User: A proline sits in a loop between a strand and a helix of my target, the molybdopterin synthase sulfur carrier subunit from Acidobacteriota. What would a nanobody need to bind this protein?

The target sequence is: MKVNVLFFGATADLVGSRAFETSLPETSVAADVISLLRAKYPNLRDRKLLVAVNEQYVGENTRLSNGDQLAVFTPVSGG

The starting nanobody is: QVQLQESGGGLVQAGGSLRLSCAASGHTDVLFYMGWFRQAPGKEREFVGAIRLNSGSTSYADSVKDRFTISRDNAKNTVYLEMNNLKPEDTAVYYCAASVLPSPALRRPSYAYYWGQGTQVTVSS

This is the structural model for those sequences.
Amino acid sequence: MKVNVLFFGATADLVGSRAFETSLPETSVAADVISLLRAKYPNLRDRKLLVAVNEQYVGENTRLSNGDQLAVFTPVSGG
Amino acid sequence: QVQLQESGGGLVQAGGSLRLSCAASGHTDVLFYMGWFRQAPGKEREFVGAIRLNSGSTSYADSVKDRFTISRDNAKNTVYLEMNNLKPEDTAVYYCAASVLPSPALRRPSYAYYWGQGTQVTVSS
Repeated sequence: MKVNVLFFGATADLVGSRAFETSLPETSVAADVISLLRAKYPNLRDRKLLVAVNEQYVGENTRLSNGDQLAVFTPVSGG
Repeated sequence: QVQLQESGGGLVQAGGSLRLSCAASGHTDVLFYMGWFRQAPGKEREFVGAIRLNSGSTSYADSVKDRFTISRDNAKNTVYLEMNNLKPEDTAVYYCAASVLPSPALRRPSYAYYWGQGTQVTVSS
């Protein structure tokens, strides 16, 4: 399946990109995307990452579907 | 930024044995699986076997089950493929592969994120 990964704010700065598309096994969950991102972007290896699927925060075991939009964030201190 | 380097390939008589090694270097903490695929002339790359790095759990293609064994070095990021009772149909280029996905076992080439250069194994009759 294919999914779109979007980066916002500080996360976009860390990776040097705003988005990319990737292919994943049909059984993939949100945690698989997190692991892929840490492999693809060294600056994310040691950071806590939060994932929103289709604009809703999800747990790590949430199953993904073809065409999903994944927004990836690093937690920030409240303001 | 992981590099995989295979070694141990060569020419062997049918019924013989070989041991392949795959050394992983770089940011190896991102890896969840390592394994072996092979490609015979005129054929697609096929699964041979894989090991889950955190548990040591192994899986094998049916064609090599009971003849091939995958193991790892506890002190190194190195995975081995022990091949016994080799047959001419085992002749292929053997590729080390690594997956960064924790969920699916490394059973398909499309699941691999990193690949080695390959090492030739030739089994003569």

Advisor: That proline is the target's Pro25, numbering each chain sequentially, with no antibody scheme for the binder. All structures and outcomes here are computed predictions, and none is a measurement. The starting nanobody has no reliable placement on the target. It is our first incumbent, the best design so far, on which a candidate is built and against which it is judged.

User: What does V100W do in the binder's CDR3?

Advisor: Val100 has no assignable contacts, and with tryptophan there the candidate ranks worse. Its placement is still uncertain, so no contact explains the result.

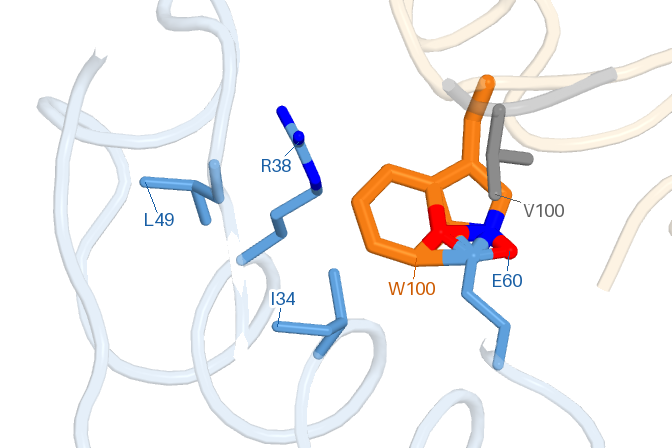
V100W, with the old binder overlaid on the new pose, showing the old side chain in gray, the new one in orange, and target Ile34, Arg38, Leu49 and Glu60 in blue. In every panel, a dashed line is a polar contact in that particular model; only those that persist from model to model count as bonds in the text.

User: What about V30Y in CDR1 together with Y113I in CDR3?

Advisor: Neither original residue has a known partner. The pair is predicted to bind worse, again without a dependable pose, and the effects of adding one ring and removing another cannot be separated.

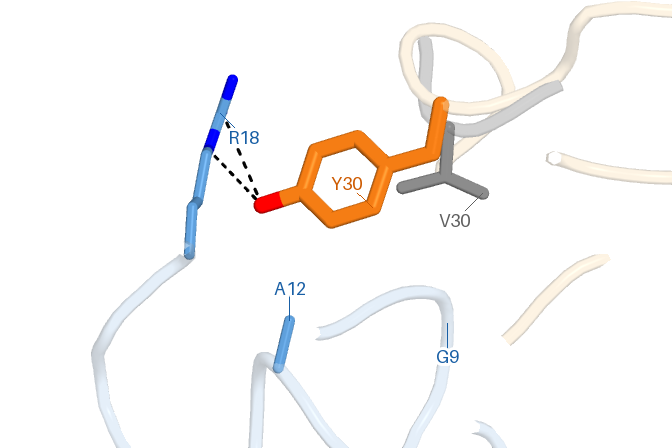
V30Y, with the old binder overlaid on the new pose, near target Gly9, Ala12 and Arg18.

User: And F32R?

Advisor: This replaces the binder's Phe32, a CDR1 aromatic with no established contacts, with a flexible positive side chain. The candidate is expected to be a weaker binder. With no settled pose, the cause is unclear.

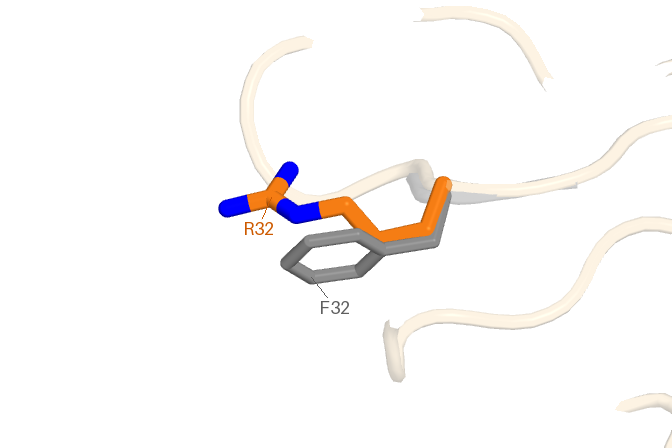
F32R, with no target residue close enough to be drawn.

User: How does V100Y fare?

Advisor: The binder's Val100, still without defined neighbors, becomes tyrosine, and the design ranks worse. Like tryptophan, this ring leaves the placement unresolved. The starting design remains the incumbent.

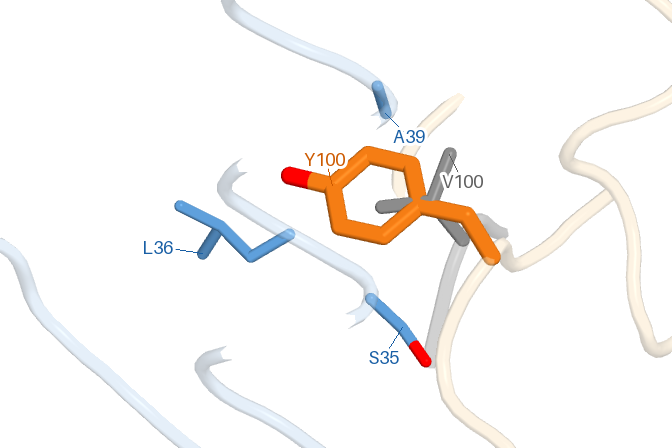
V100Y beside target Ser35, Leu36 and Ala39.

User: What happens one position along, with L101Y?

Advisor: Leu101 in CDR3 has no assignable contacts either. This candidate is predicted to bind far better and becomes the incumbent. A confident pose appears, with the binder's Tyr101 resting against target Leu24, Pro25, Asp32 and Leu36. A broad ring with a polar tip plausibly suits this mostly nonpolar patch with an acidic edge, spanning strand, loop and helix.

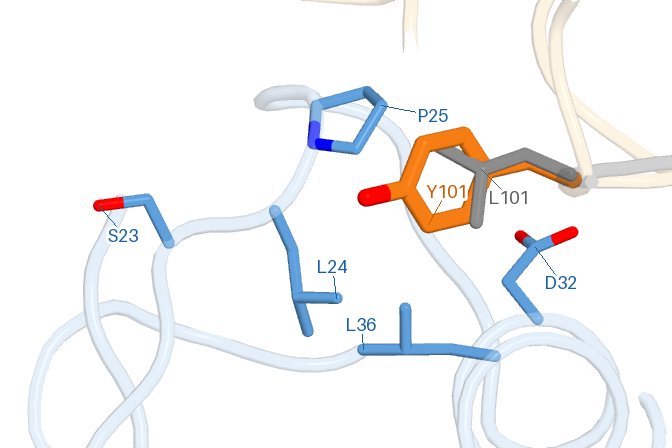
L101Y among target Ser23, Leu24, Pro25, Asp32 and Leu36.

User: With Tyr101 in place, what does P104D do?

Advisor: Pro104 in CDR3 lies against the target's Pro25. Aspartate there is predicted to destabilize the complex greatly, and the pose becomes unreliable. It probably gives up nonpolar packing while bringing a negative charge near the target's Asp32.

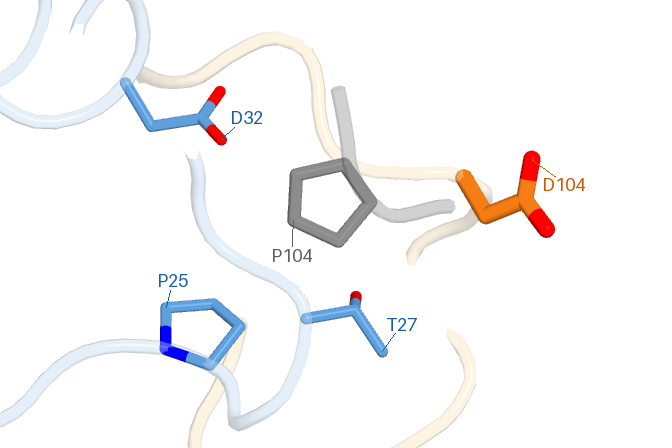
P104D, overlaid on the earlier pose, with target Pro25, Thr27 and Asp32.

User: And D29W in CDR1?

Advisor: The binder's Asp29 forms a salt bridge with target Arg45. The candidate is expected to be a stronger binder, so the incumbent now carries D29W and L101Y. Trp29 lies against target Arg38, Pro42 and Arg45, and the binder's His27 gains contact with Pro42. An indole can cover a proline ring and the long side chains of arginines, which may be worth more than an exposed salt bridge.

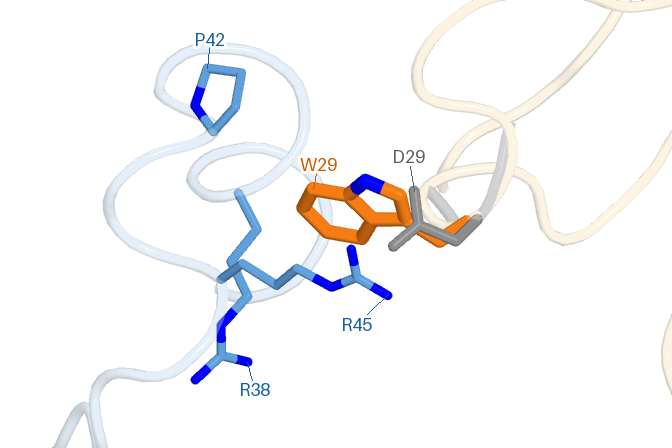
D29W with target Arg38, Pro42 and Arg45.

User: What if that position changes again, with W29M?

Advisor: Giving up Trp29's contacts with the target's two arginines and Pro42, the design ranks far worse. It has no dependable pose, although the aspartate version has one. Hydrophobicity alone seems insufficient, since methionine offers neither a flat ring nor a complementary charge.

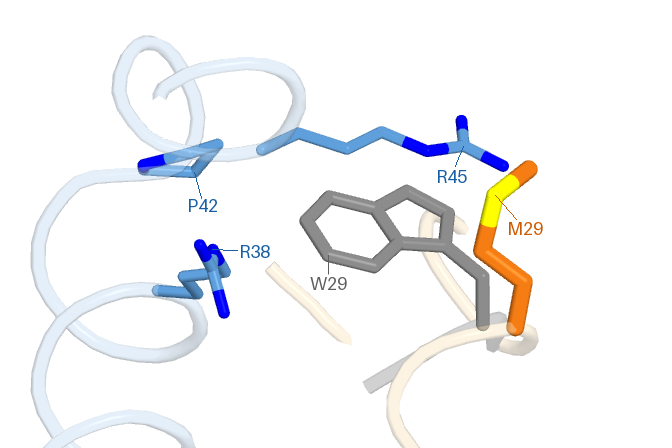
W29M, overlaid on the earlier pose, with target Arg38, Pro42 and Arg45.

User: What does Y111N do?

Advisor: Tyr111 in CDR3 leans on the target's Pro25. With asparagine, the nanobody is predicted to bind much worse and cannot be placed reliably. A short polar amide likely cannot replace an aromatic face against proline.

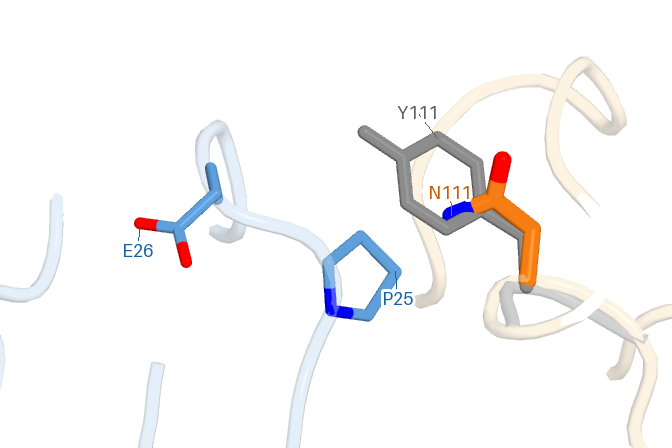
Y111N, overlaid on the earlier pose, near target Pro25 and Glu26.

User: How about V100S?

Advisor: In the incumbent, Val100 meets Leu36 and Ala39 on the target's helix. The mutation is predicted to destabilize the complex severely, leaving no clear pose. Serine is probably too small and polar for that surface. The aromatics also rank worse here, though in the starting design, so valine's size may be a good match.

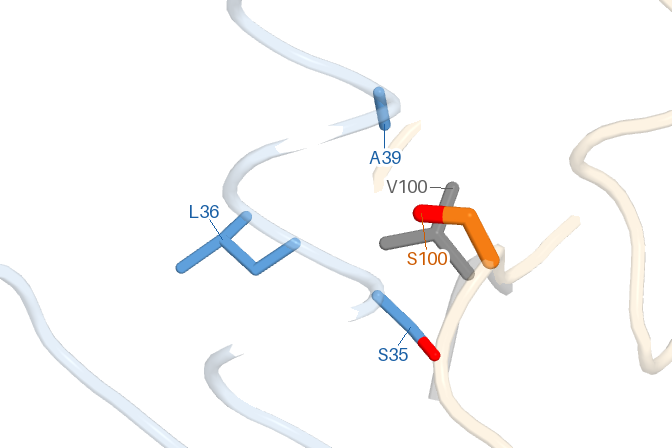
V100S, overlaid on the earlier pose, beside target Ser35, Leu36 and Ala39.

User: And V30F?

Advisor: The binder's Val30 sits against target Ala39. This candidate is expected to be a much weaker binder, and its placement is uncertain. Packing against an alanine brings the chains close, perhaps leaving no room for a phenyl ring.

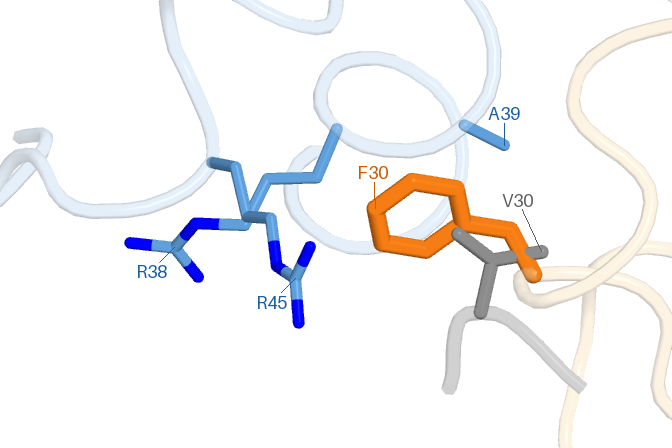
V30F near target Arg38, Ala39 and Arg45.

User: What comes of Y111P?

Advisor: Proline replaces the binder's tyrosine against target Pro25, and the candidate ranks far worse. No trustworthy pose remains. As with asparagine, the tyrosine side chain may be missed, and proline could also distort the CDR3 backbone.

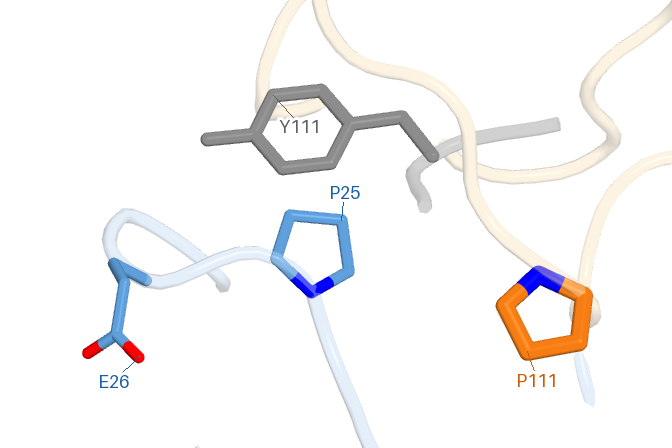
Y111P, overlaid on the earlier pose, with target Pro25 and Glu26.

User: What about S103Y?

Advisor: Ser103 in CDR3 hydrogen-bonds to the target's Asp32 through both backbone and side chain. The tyrosine version is predicted to bind far worse, with no firm placement. Both residues carry a hydroxyl, but tyrosine holds it much farther out, probably breaking the close fit around the carboxylate.

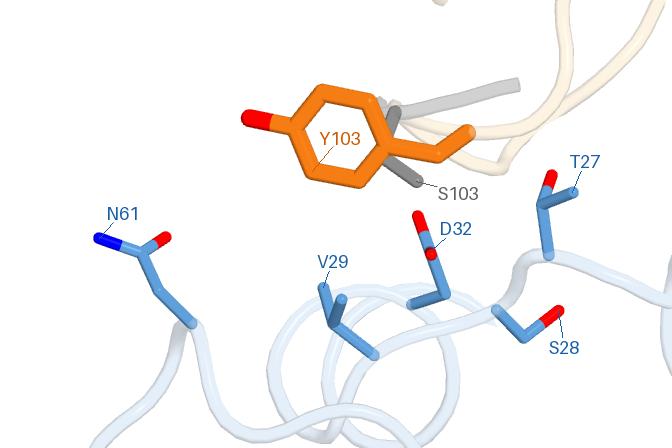
S103Y, overlaid on the earlier pose, with target Thr27, Ser28, Val29, Asp32 and Asn61.

User: How do Y111K and Y114I do together?

Advisor: The binder's Tyr111 contacts target Pro25, while its CDR3 neighbor Tyr114 only grazes target Ala39. The pair is predicted to destabilize the complex greatly, and the pose is no longer dependable. Losing Tyr111 would fit the other results at that position, but Y114I may contribute too.

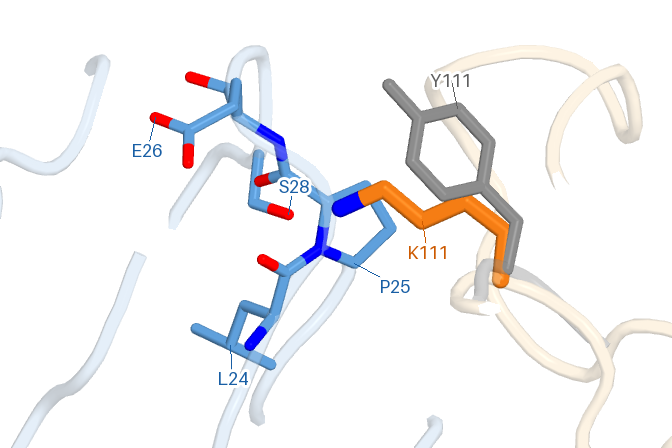
Y111K, overlaid on the earlier pose, near target Leu24, Pro25, Glu26 and Ser28.

User: And P104Y?

Advisor: The binder's Pro104, against target Pro25, becomes an aromatic, and the design ranks worse. The pose holds, with Tyr104 touching target Pro25, Ser28 and Asp32. The wider contact does not explain the decline, although the ring might crowd Asp32 where the binder's Ser103 engages it.

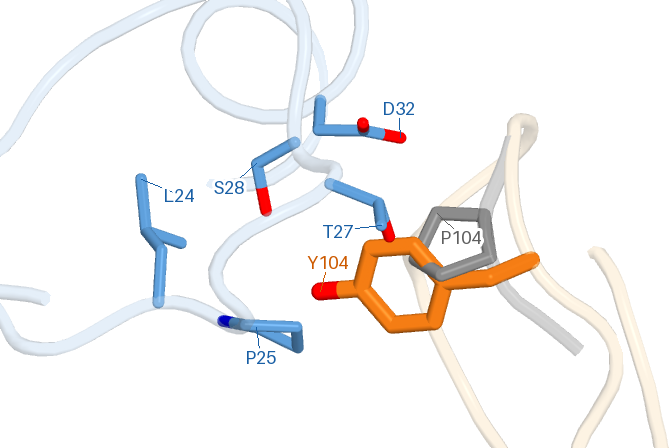
P104Y among target Leu24, Pro25, Thr27, Ser28 and Asp32.

User: What about Y113F with Y114K?

Advisor: The binder's Tyr113 rests on target Leu36, and its Tyr114 brushes target Ala39. The candidate is expected to be a far weaker binder and lacks a reliable pose. The lost hydroxyl, the exchange of a ring for a charge, or both could be responsible.

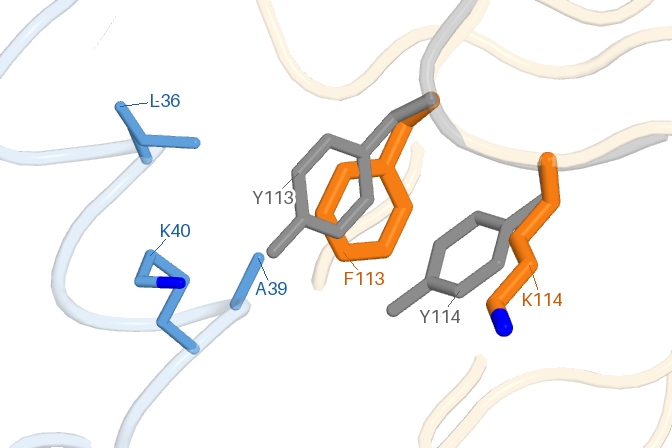
Y113F and Y114K with target Leu36, Ala39 and Lys40.

User: And Y111F with Y113F?

Advisor: These binder tyrosines meet target Pro25 and Leu36, respectively. Without their hydroxyls, the nanobody is predicted to bind much worse. Both phenylalanines keep the same partners, so the contacts do not account for it. At least one hydroxyl may support the loop's shape or solvation, but neither is isolated here.

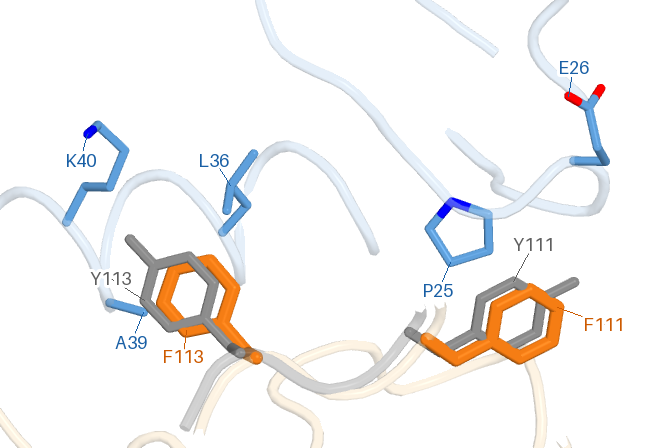
Y111F and Y113F with target Pro25, Glu26, Leu36, Ala39 and Lys40.

User: What do H27N and P104I do together?

Advisor: His27 in CDR1 lies against target Pro42, and Pro104 in CDR3 against target Pro25. The pair is predicted to stabilize the complex, and both mutations enter the incumbent. Asn27 only skims Pro42, while Ile104 keeps Pro25 and also reaches target Thr27. A medium-sized nonpolar side chain may extend the packing without aspartate's charge or tyrosine's bulk, but neither mutation can be credited alone.

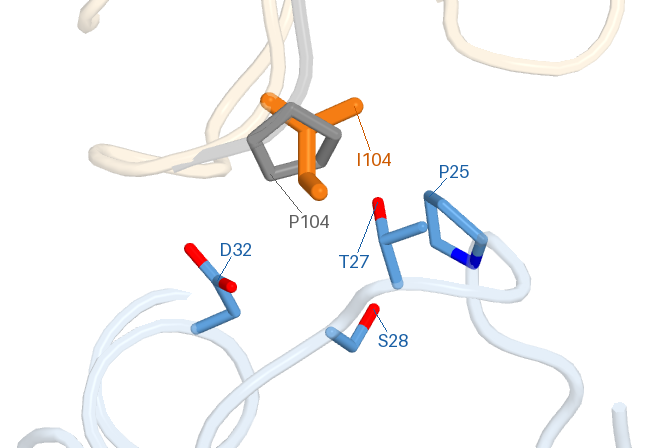
P104I beside target Pro25, Thr27, Ser28 and Asp32.

User: Which design is best overall?

Advisor: The one carrying H27N, D29W, L101Y and P104I. It ranks far better than the start and has a confidently predicted interface.

Its sequence is: QVQLQESGGGLVQAGGSLRLSCAASGNTWVLFYMGWFRQAPGKEREFVGAIRLNSGSTSYADSVKDRFTISRDNAKNTVYLEMNNLKPEDTAVYYCAASVYPSIALRRPSYAYYWGQGTQVTVSS

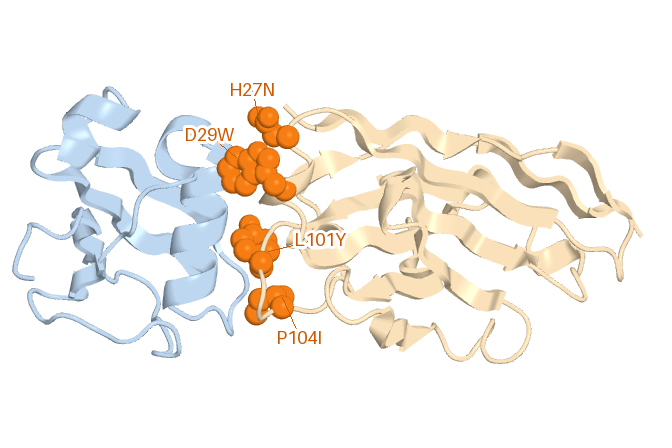
The whole final complex, with the target in pale blue, the binder in pale orange, and side chains that differ from the start as orange spheres.

User: So what does this target want from a binder?

Advisor: The predictions favor a CDR3 that covers the target's Pro25 and the adjoining helix. The binder's Tyr101 is central, contacting target Pro25, Asp32 and Leu36. Beside it, Pro102, which no candidate varies, lies on target Ala31, Asp32 and Ser35, while a small Ser103 supplies hydrogen bonds to Asp32. Tyrosines are favored at binder positions 111 and 113, against target Pro25 and Leu36. Position 104 suits a modest nonpolar residue, either proline or, alongside Asn27, isoleucine.

Farther along the target, the predictions favor compact valines at binder positions 30 and 100, against Ala39 and, for Val100, Leu36. They also favor a broad tryptophan at binder position 29, across target Arg38, Pro42 and Arg45.

They disfavor aromatic rings at binder positions 30, 100, 103 and 104, serine at 100, aspartate at 104 and methionine at 29, as well as replacing Tyr111 or removing its hydroxyl together with Tyr113's. Added rings are predicted to help at 29 and 101, where the target appears to offer a surface wide enough for them.